The target is the bacterial cell shape determination protein CcmA: MKSESDLKIEKLLKKGVKIPNPESIEIGPEVDTNRISGDGVVIYSGCKIFGRSMLILQGSILGYEGPVTIESCQIGPHVELKGGFFRNAVFLKKSSMGSGANVREGTILEEESSGRPPRL

The starting binder is a nanobody, numbered sequentially along its chain: QVQLQESGGGLVQAGGSLRLSCAASRSIFNSYIINWYRQPPGMQRELVATITSDGDTLYADSVKGRFTISRDRARNTVYLQMNSLKPEDTGVYYCNAQRTVGNRISDDEYWGQGTQVTVSS

Backbone model:
């Protein structure tokens, strides 16, 4: 029997999400795969995605430099989360975060901001 | 708390159009993601479209190119323009507001009562 995470990964692959190493990622039970765009989204190895409010819009790339653990975030279009931990945050379009970032609850990253962790 | 009221549903022939409205009881667009869901007869509720607080949109594959979500901030209203309707689009359409993560812990979610859309062949 396939796990619920495995079924969600299959749905994401079918809709066009690029997942180079599907067996390495985890999709939590509350994540609605319909809230993850199939257009241009890439989820690299070791990423873990949780939370019912999770939203990932087109062109966004998770985990290129290292695993991303993310929970209940709004990920705007063309966002790059290169590695790290992100929770209850909003990433406006074209923002990016370098690897090793730890973003705490309630943070809003500005549209088109470059790759530094926000000041809290 | 937020109250949502859908309107604009009805009976329409295949190929036709409808515009659904979701009126909110107060200003919600800075703090909420707004979704349209639908529940086809005998099926589970499914996401149709999303508009974020900054205006970005996401559509289910089955409605891309035919449906458009938009908003009117002055009226606290979100719209779903549905063109080229098919019998498969039949169902109860629900407006949903889900709090963004902002500077507040979010576990609040609000639903409207639904509006029926029936597309005849």
């Amino acid at each position: 029997m396939k796990s619920e995470s495995d079924l969600k990964i299959e749905k994401l692959l079918k809709k066009g999400v690029k997942i180079p190493n599907p067996e390495s990622i985890e999709i939590g039970p509350e994540v609605d795969t319909n809230r993850i765009s199939g257009d241009g989204v890439v989820i690299y190895s070791g990423c873990k995605i949780f939370g019912r409010s999770m939203l990932i819009l087109q062109g966004s790339i998770l985990g290129y430099e290292g695993p991303v653990t993310i929970e209940s975030c709004q990920i705007g279009p063309h966002v790059e989360l290169k590695g790290g931990f992100f929770r209850n945050a909003v990433f406006l379009k074209k923002s990016s975060m370098g690897s090793g970032a730890n973003v705490r609850e309630g943070t809003i990253l500005e549209e088109e901001s470059s790759g530094r962790p926000p000041r809290l | 708390q937020v109250q949502l009221q859908e309107s604009g549903g009805g009976l329409v022939q295949a190929g036709g159009s409808l515009r659904l409205s979701c009126a909110a009881s107060r200003s919600i667009f800075n703090s909420y993601i707004i979704n349209w869901y639908r529940q086809p007869p005998g099926m589970q509720r499914e996401l149709v479209a999303t508009i974020t607080s900054d205006g970005d949109t996401l559509y289910a594959d089955s409605v891309k190119g035919r449906f458009t979500i938009s908003r009117d901030r002055a009226r606290n209203t979100v719209y779903l323009q549905m063109n080229s309707l098919k019998p498969e689009d039949t169902g109860v359409y629900y407006c949903n507001a889900q709090r963004t993560v902002g500077n507040r812990i979010s576990d609040d979610e609000y639903w409207g009562q639904g509006t029926q859309v029936t597309v005849s062949s």

Every structure and every gain or loss in binding here is a computed prediction, and none has been confirmed by measurement.

## Round 1: position 56

Does changing the binder's Asp56 to Glu improve recognition of the target? Yes, predicted recognition improves. This CDR2 residue rests against the target's Leu57 and Pro77 both before and after. Glutamate keeps the charge and adds a methylene group, which may fit those nonpolar side chains more snugly, though the contacts show no difference. The variant becomes the parent, the design that the next changes build on.

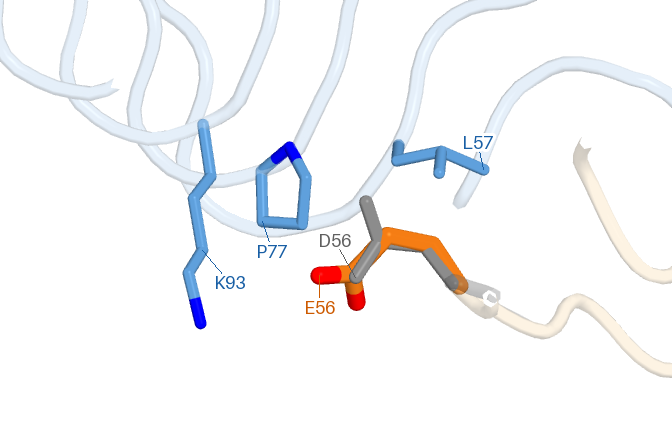
Asp56 to Glu near the target's Leu57, Pro77 and Lys93, with the old side chain gray, the new one orange and the target's residues blue. Here and below, any dashes link polar atoms that lie close in one sampled model; only those that persist from model to model count as bonds in the text.

## Round 2: positions 98 and 105

Suppose we change Gln98 to Leu and Ile105 to Leu, both in CDR3. Do variant and parent bind about equally? No, the variant is predicted to bind far worse. In the parent, Gln98 only grazes the target's Arg35 and Ser53, and Ile105 has no lasting contact. The variant cannot be placed on the target with confidence, so we cannot trace the damage or assign it to either change. We keep the parent.

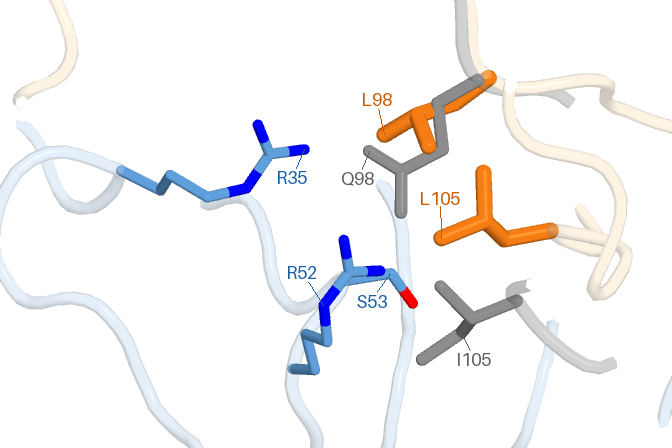
Gln98 to Leu and Ile105 to Leu, laid onto the parent's pose, with the target's Arg35, Arg52 and Ser53.

## Round 3: positions 56 and 109

Now judge Glu56 to Gly together with Glu109 to Asp: does binding drop? Yes, predicted binding drops sharply. Glycine has no side chain to lay against the target's Leu57 and Pro77, and it hardly reaches them. In CDR3, Glu109 forms a salt bridge with the target's Arg52, which Asp109 loses despite having the same charge. Both positions probably need their length, but we cannot say which loss matters more. The parent stays.

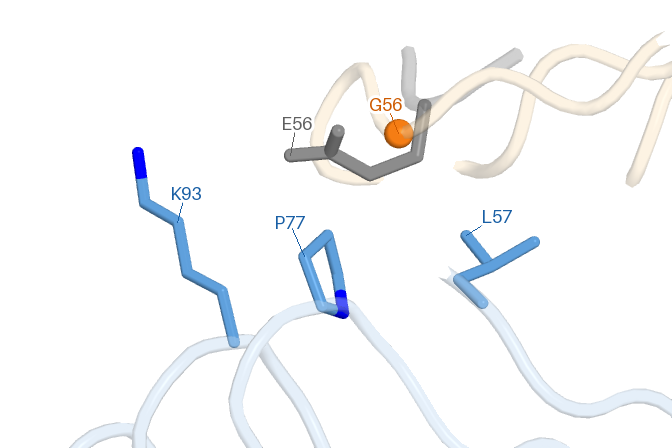
Glu56 to Gly beside the target's Leu57, Pro77 and Lys93.

## Round 4: positions 54, 103 and 105

Could Asp54 to Glu, Asn103 to Leu and Ile105 to Leu cost the binder some of its grip? No, the predicted grip tightens. Glu54, in CDR2, lies against the target's Leu92 just as the aspartate does. The difference shows in CDR3, where two previously unengaged positions meet the target. Leu103 packs against Val90 and Leu92, and Leu105 against Cys73 and Asn88. They also make backbone-to-backbone hydrogen bonds, to Val90 and Asn88 respectively, while the binder's Ile33 gains contact with the target's Gln74.

The leucines may seat the loop so that its backbone can pair with the target's, although this round cannot divide the credit. All three changes enter the parent.

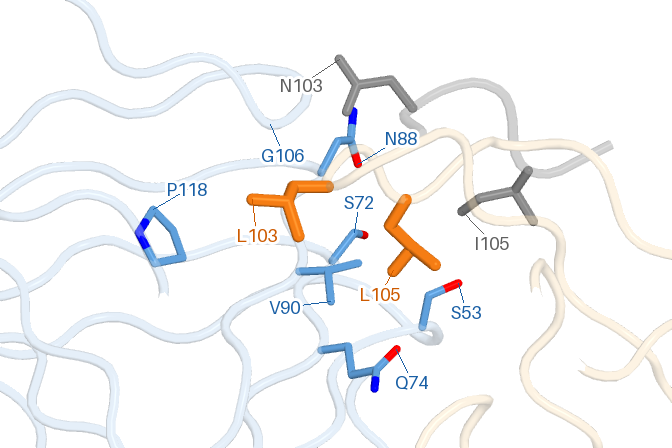
Asn103 to Leu and Ile105 to Leu, with the old binder laid onto the new pose, near target residues including Gln74, Asn88 and Val90.

## Round 5: position 103

Can returning Leu103 to Asn be regarded as beneficial? No, it is predicted to be highly detrimental. Asn103 merely brushes the target's Gly106, giving up the packing on Val90 and Leu92 and the backbone bond to Val90. The loss spreads: the binder's Leu105 lets go of the target's Asn88, and its Thr52 leaves Gln74. This single change isolates Leu103, and suggests that a polar amide is a poor substitute on this hydrophobic patch. Leucine stays.

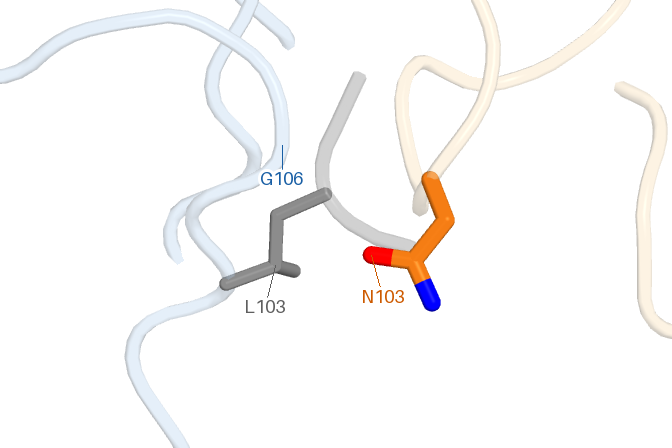
Leu103 to Asn, with the old binder laid onto the new pose, near the target's Gly106.

## Round 6: position 105

True or false: Leu105 to Val makes the binder weaker. True, its predicted binding weakens. Val105 touches the target's Gln74 but loses Cys73 and Asn88, backbone bond included, and the binder's Thr52 again comes away from Gln74. Valine is also hydrophobic, so shape seems to matter: it is shorter than leucine and branches right next to the backbone. The parent is unchanged.

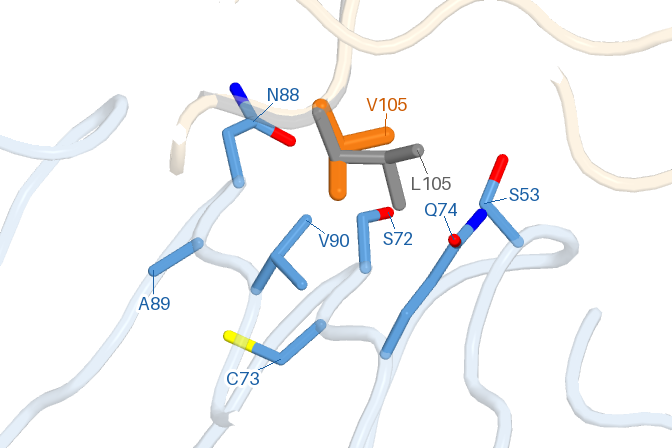
Leu105 to Val among target residues including Cys73, Gln74 and Asn88.

## Round 7: position 58

Does Leu58 to Pro give better recognition of the target? No, predicted recognition becomes much worse. Leu58, in CDR2, nestles against the target's Arg35, Ser37 and Leu57, whereas the proline variant has no reliable bound arrangement. Proline shortens the side chain's reach, constrains the backbone and removes its amide hydrogen, any of which could upset this contact. We keep Leu58.

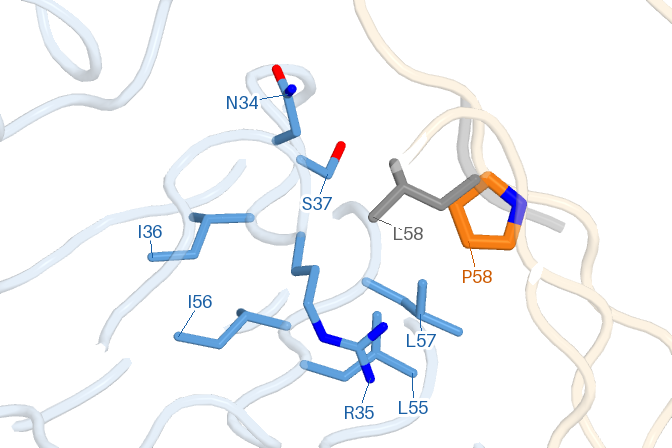
Leu58 to Pro, laid onto the parent's pose, near target residues including Arg35, Ser37 and Leu57.

## Round 8: positions 58, 103 and 109

A variant with Leu58 to Ile, Leu103 to Phe and Glu109 to Asp binds about as well as the parent. True or false? False, it is predicted to bind worse. Ile58 keeps leucine's partners and adds the target's Ile36. The framework's Asp61 also gains a salt bridge to the target's Lys15 and a backbone hydrogen bond to Asn34.

CDR3, however, comes loose. Phe103 holds no stable contact, Leu105 loses the target's Cys73 and Asn88, and Asp109 scarcely reaches Arg52. The aromatic ring may be too bulky for leucine's place, but the blame cannot be separated. None of the three is kept.

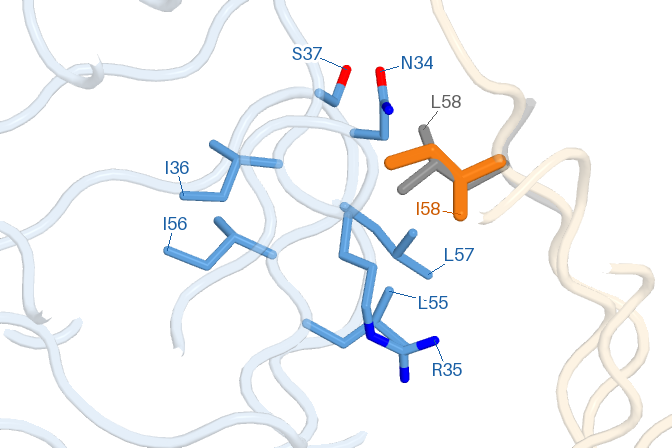
Leu58 to Ile near target residues including Arg35, Ile36, Ser37 and Leu57.

## Round 9: positions 56, 57 and 105

Consider Glu56 to Asp, Thr57 to Ile and Leu105 to Ile: does binding fall? Yes, it falls in the prediction. Asp56 still meets the target's Leu57 and Pro77, though it undoes the helpful change of round 1. Ile57 loses threonine's faint touch on the target's Leu57. Ile105 gives up Cys73 and Asn88, and the binder's Gln98 loses a hydrogen bond to the target's Ser53. Isoleucine branches next to the backbone as valine does, which may contribute here. The parent stands.

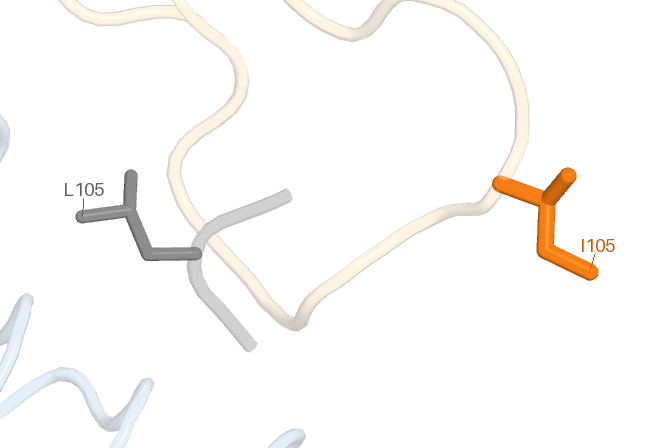
Leu105 to Ile, with the old binder laid onto the new pose and no target residue close enough to draw.

## Round 10: positions 31 and 53

Might changing the binder's Ser31 to Asn and Ser53 to Arg loosen its grip? No, the modelled grip tightens. Position 31, in CDR1, has no persistent contact with either side chain. Arg53, in CDR2, just reaches the target's Val90, where serine makes no contact. Next door, Glu54 gains a hydrogen bond to the target's Gln74. The benefit may therefore be indirect, and neither change can claim it alone. Both join the parent.

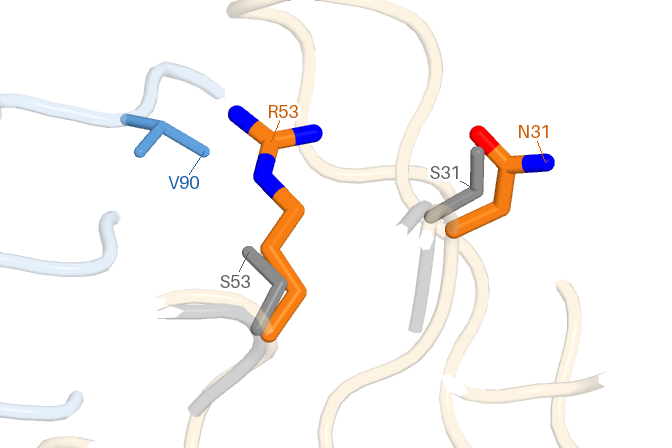
Ser31 to Asn and Ser53 to Arg, with the target's Val90.

## Round 11: position 105

Is Leu105 to Gln beneficial for engaging the target? No, it is predicted to be detrimental. Gln105 keeps none of leucine's hold on the target's Cys73 and Asn88, and the binder shifts position. Its Leu103 loses the backbone bond to Val90, and its Gln98 switches its hydrogen bond from the target's Ser53 to Arg35. Glutamine has enough length but a polar tip, so this site seems to want both leucine's shape and its hydrophobicity. Leu105 remains.

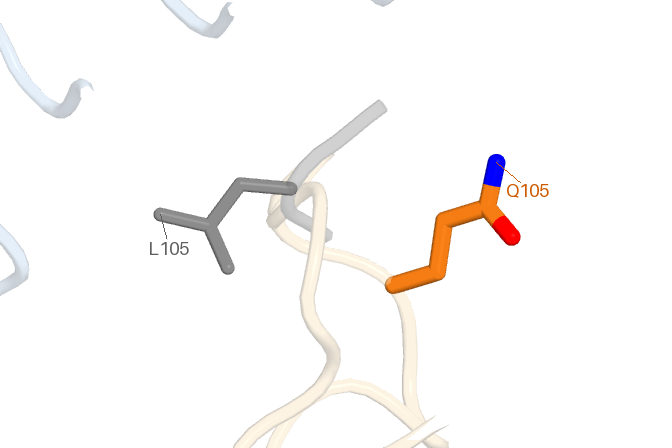
Leu105 to Gln, with the old binder laid onto the new pose and no target residue within drawing range.

## Round 12: positions 54, 56 and 103

True or false: Glu54 to Asp, Glu56 to Ser and Leu103 to Asn together weaken the binder. True, it is predicted to be far weaker. Asp54 still touches the target's Leu92 but loses the hydrogen bond to Gln74. Ser56 keeps Pro77 and loses Leu57. Asn103 retains the backbone bond to Val90 and a contact with Leu120, yet no longer packs against Val90 or Leu92.

Elsewhere, the binder's Thr100 picks up Val90, and Leu105 gains Gln74 as Thr52 loses it. With round 5 in mind, we can infer that the backbone bond is no replacement for leucine's packing, though all three changes may contribute. We stay with the parent.

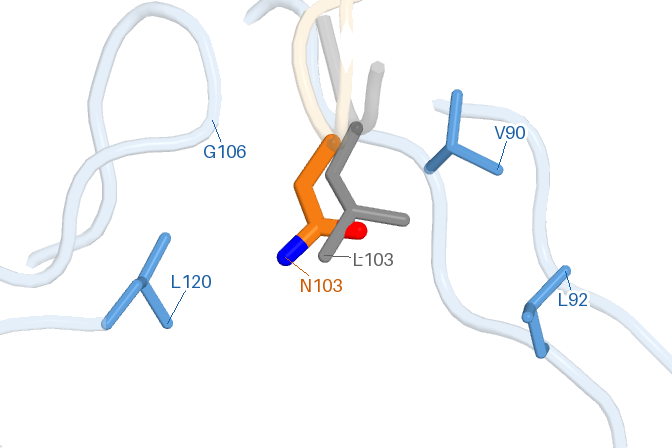
Leu103 to Asn near the target's Val90, Leu92, Gly106 and Leu120.

## Round 13: position 98

Does Gln98 to Leu, on its own, improve recognition? Yes, computed recognition improves. Leu98 gives up glutamine's hydrogen bond to the target's Ser53 and only skims Arg35, Ser53 and Gln74. The binder's Leu105 trades the target's Cys73 for Gln74, while Thr52 and Glu54 lose their contacts with Gln74. These contacts do not explain the gain.

Notice that Leu98 and Leu105 are the pair that fares so badly in round 2. Their effect evidently depends on the rest of the binder, which now includes Leu103 among other changes. Leu98 goes into the parent.

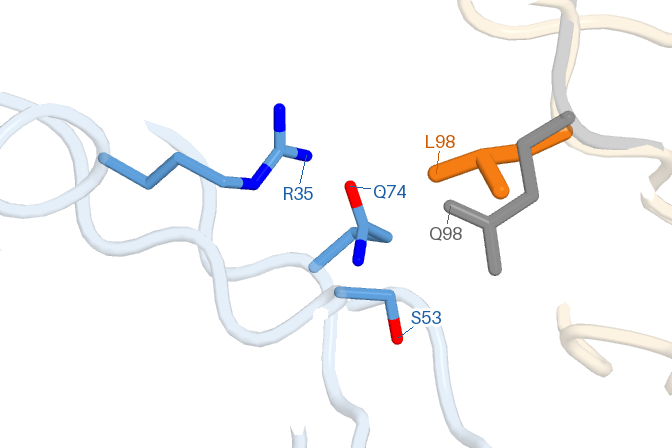
Gln98 to Leu near the target's Arg35, Ser53 and Gln74.

## Round 14: positions 30, 32 and 101

Take Asn30 to Ser and Tyr32 to Phe in CDR1, with Val101 to Ile in CDR3. Do variant and parent bind about equally? Yes, their predicted binding is about the same. None of these positions holds a steady contact before or after, which probably explains why modest substitutions pass unnoticed. The parent is retained.

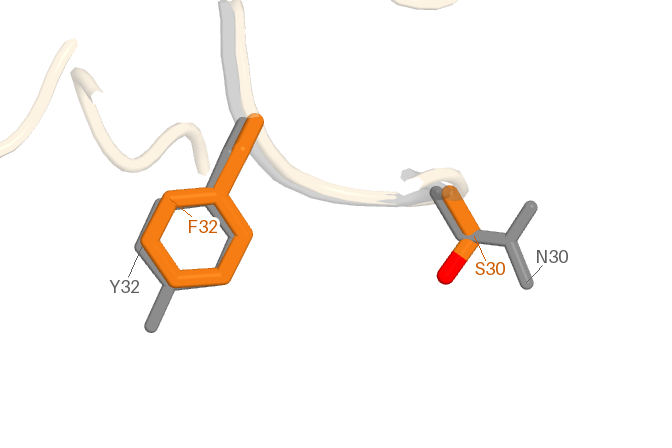
Asn30 to Ser and Tyr32 to Phe, with no target residue near enough to draw.

## Round 15: positions 50, 52 and 104

What about Thr50 to Ser, Thr52 to Glu and Arg104 to His: does binding drop? Yes, predicted binding drops steeply. In the parent, Thr50 packs against the target's Leu55, Thr52 lightly touches Leu55 and Leu57, and Arg104 lies against the target's Glu105. The variant yields no trustworthy complex. Losing a methyl group, placing a charge beside two leucines, or removing a positive charge near a glutamate could each be responsible. All three are left behind.

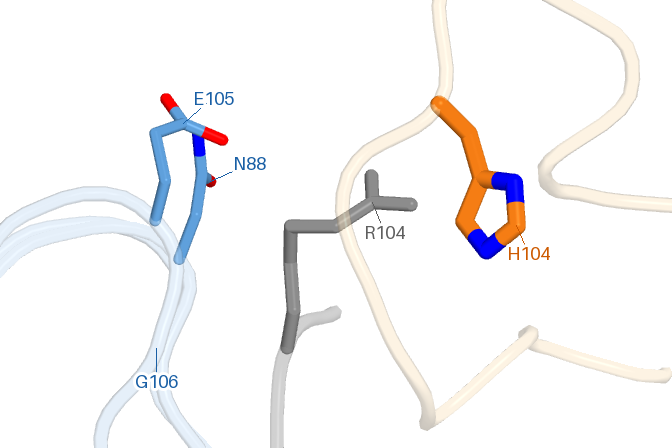
Arg104 to His, laid onto the parent's pose, with the target's Asn88, Glu105 and Gly106.

## What the target wants

The best design is the parent from round 13: QVQLQESGGGLVQAGGSLRLSCAASRSIFNNYIINWYRQPPGMQRELVATITREGETLYADSVKGRFTISRDRARNTVYLQMNSLKPEDTGVYYCNALRTVGLRLSDDEYWGQGTQVTVSS

It carries Ser31 to Asn, Ser53 to Arg, Asp54 to Glu, Asp56 to Glu, Gln98 to Leu, Asn103 to Leu and Ile105 to Leu. It is predicted to bind far better than the starting design, with a confidently modelled interface.

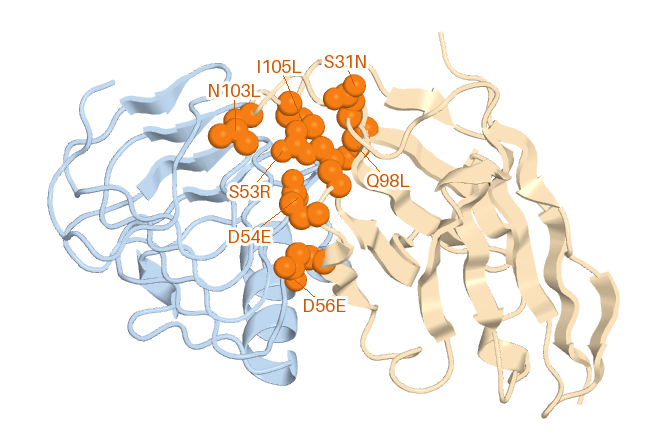
The final complex, with the target pale blue, the binder pale orange and the side chains that differ from the start as orange spheres.

The predictions favor two leucines in CDR3, each pairing its backbone with a target loop. Leu103 covers the target's Val90, Leu92 and Ile108, and Leu105 meets Ser72, Gln74 and Asn88. In this setting they also favor Leu98, for unclear reasons. Arg104 beside the target's Glu105 and Glu109 bridging to Arg52 appear worth keeping, though neither is tested alone.

In CDR2, they favor the longer acid, Glu56, against the target's Leu57 and Pro77, and Leu58 against Arg35, Ser37 and Leu57. Thr50 and Glu54 add packing on the target's Leu55 and Leu92. Positions left unchanged throughout complete the interface: the binder's Asn35 and Tyr37 hydrogen-bond to the target's Arg35, Leu47 and Ala60 meet Asn34, Asp61 meets Lys15, and Ile33 meets Gln74.

Single changes argue against asparagine at 103, valine or glutamine at 105, proline at 58 and aspartate at 56. Combined changes cast weaker doubt on Phe103, Ile105, Asp109 and very small residues at 56. Above all, the predictions favor side chains whose length and shape fit their patch, judged in the binder that will carry them.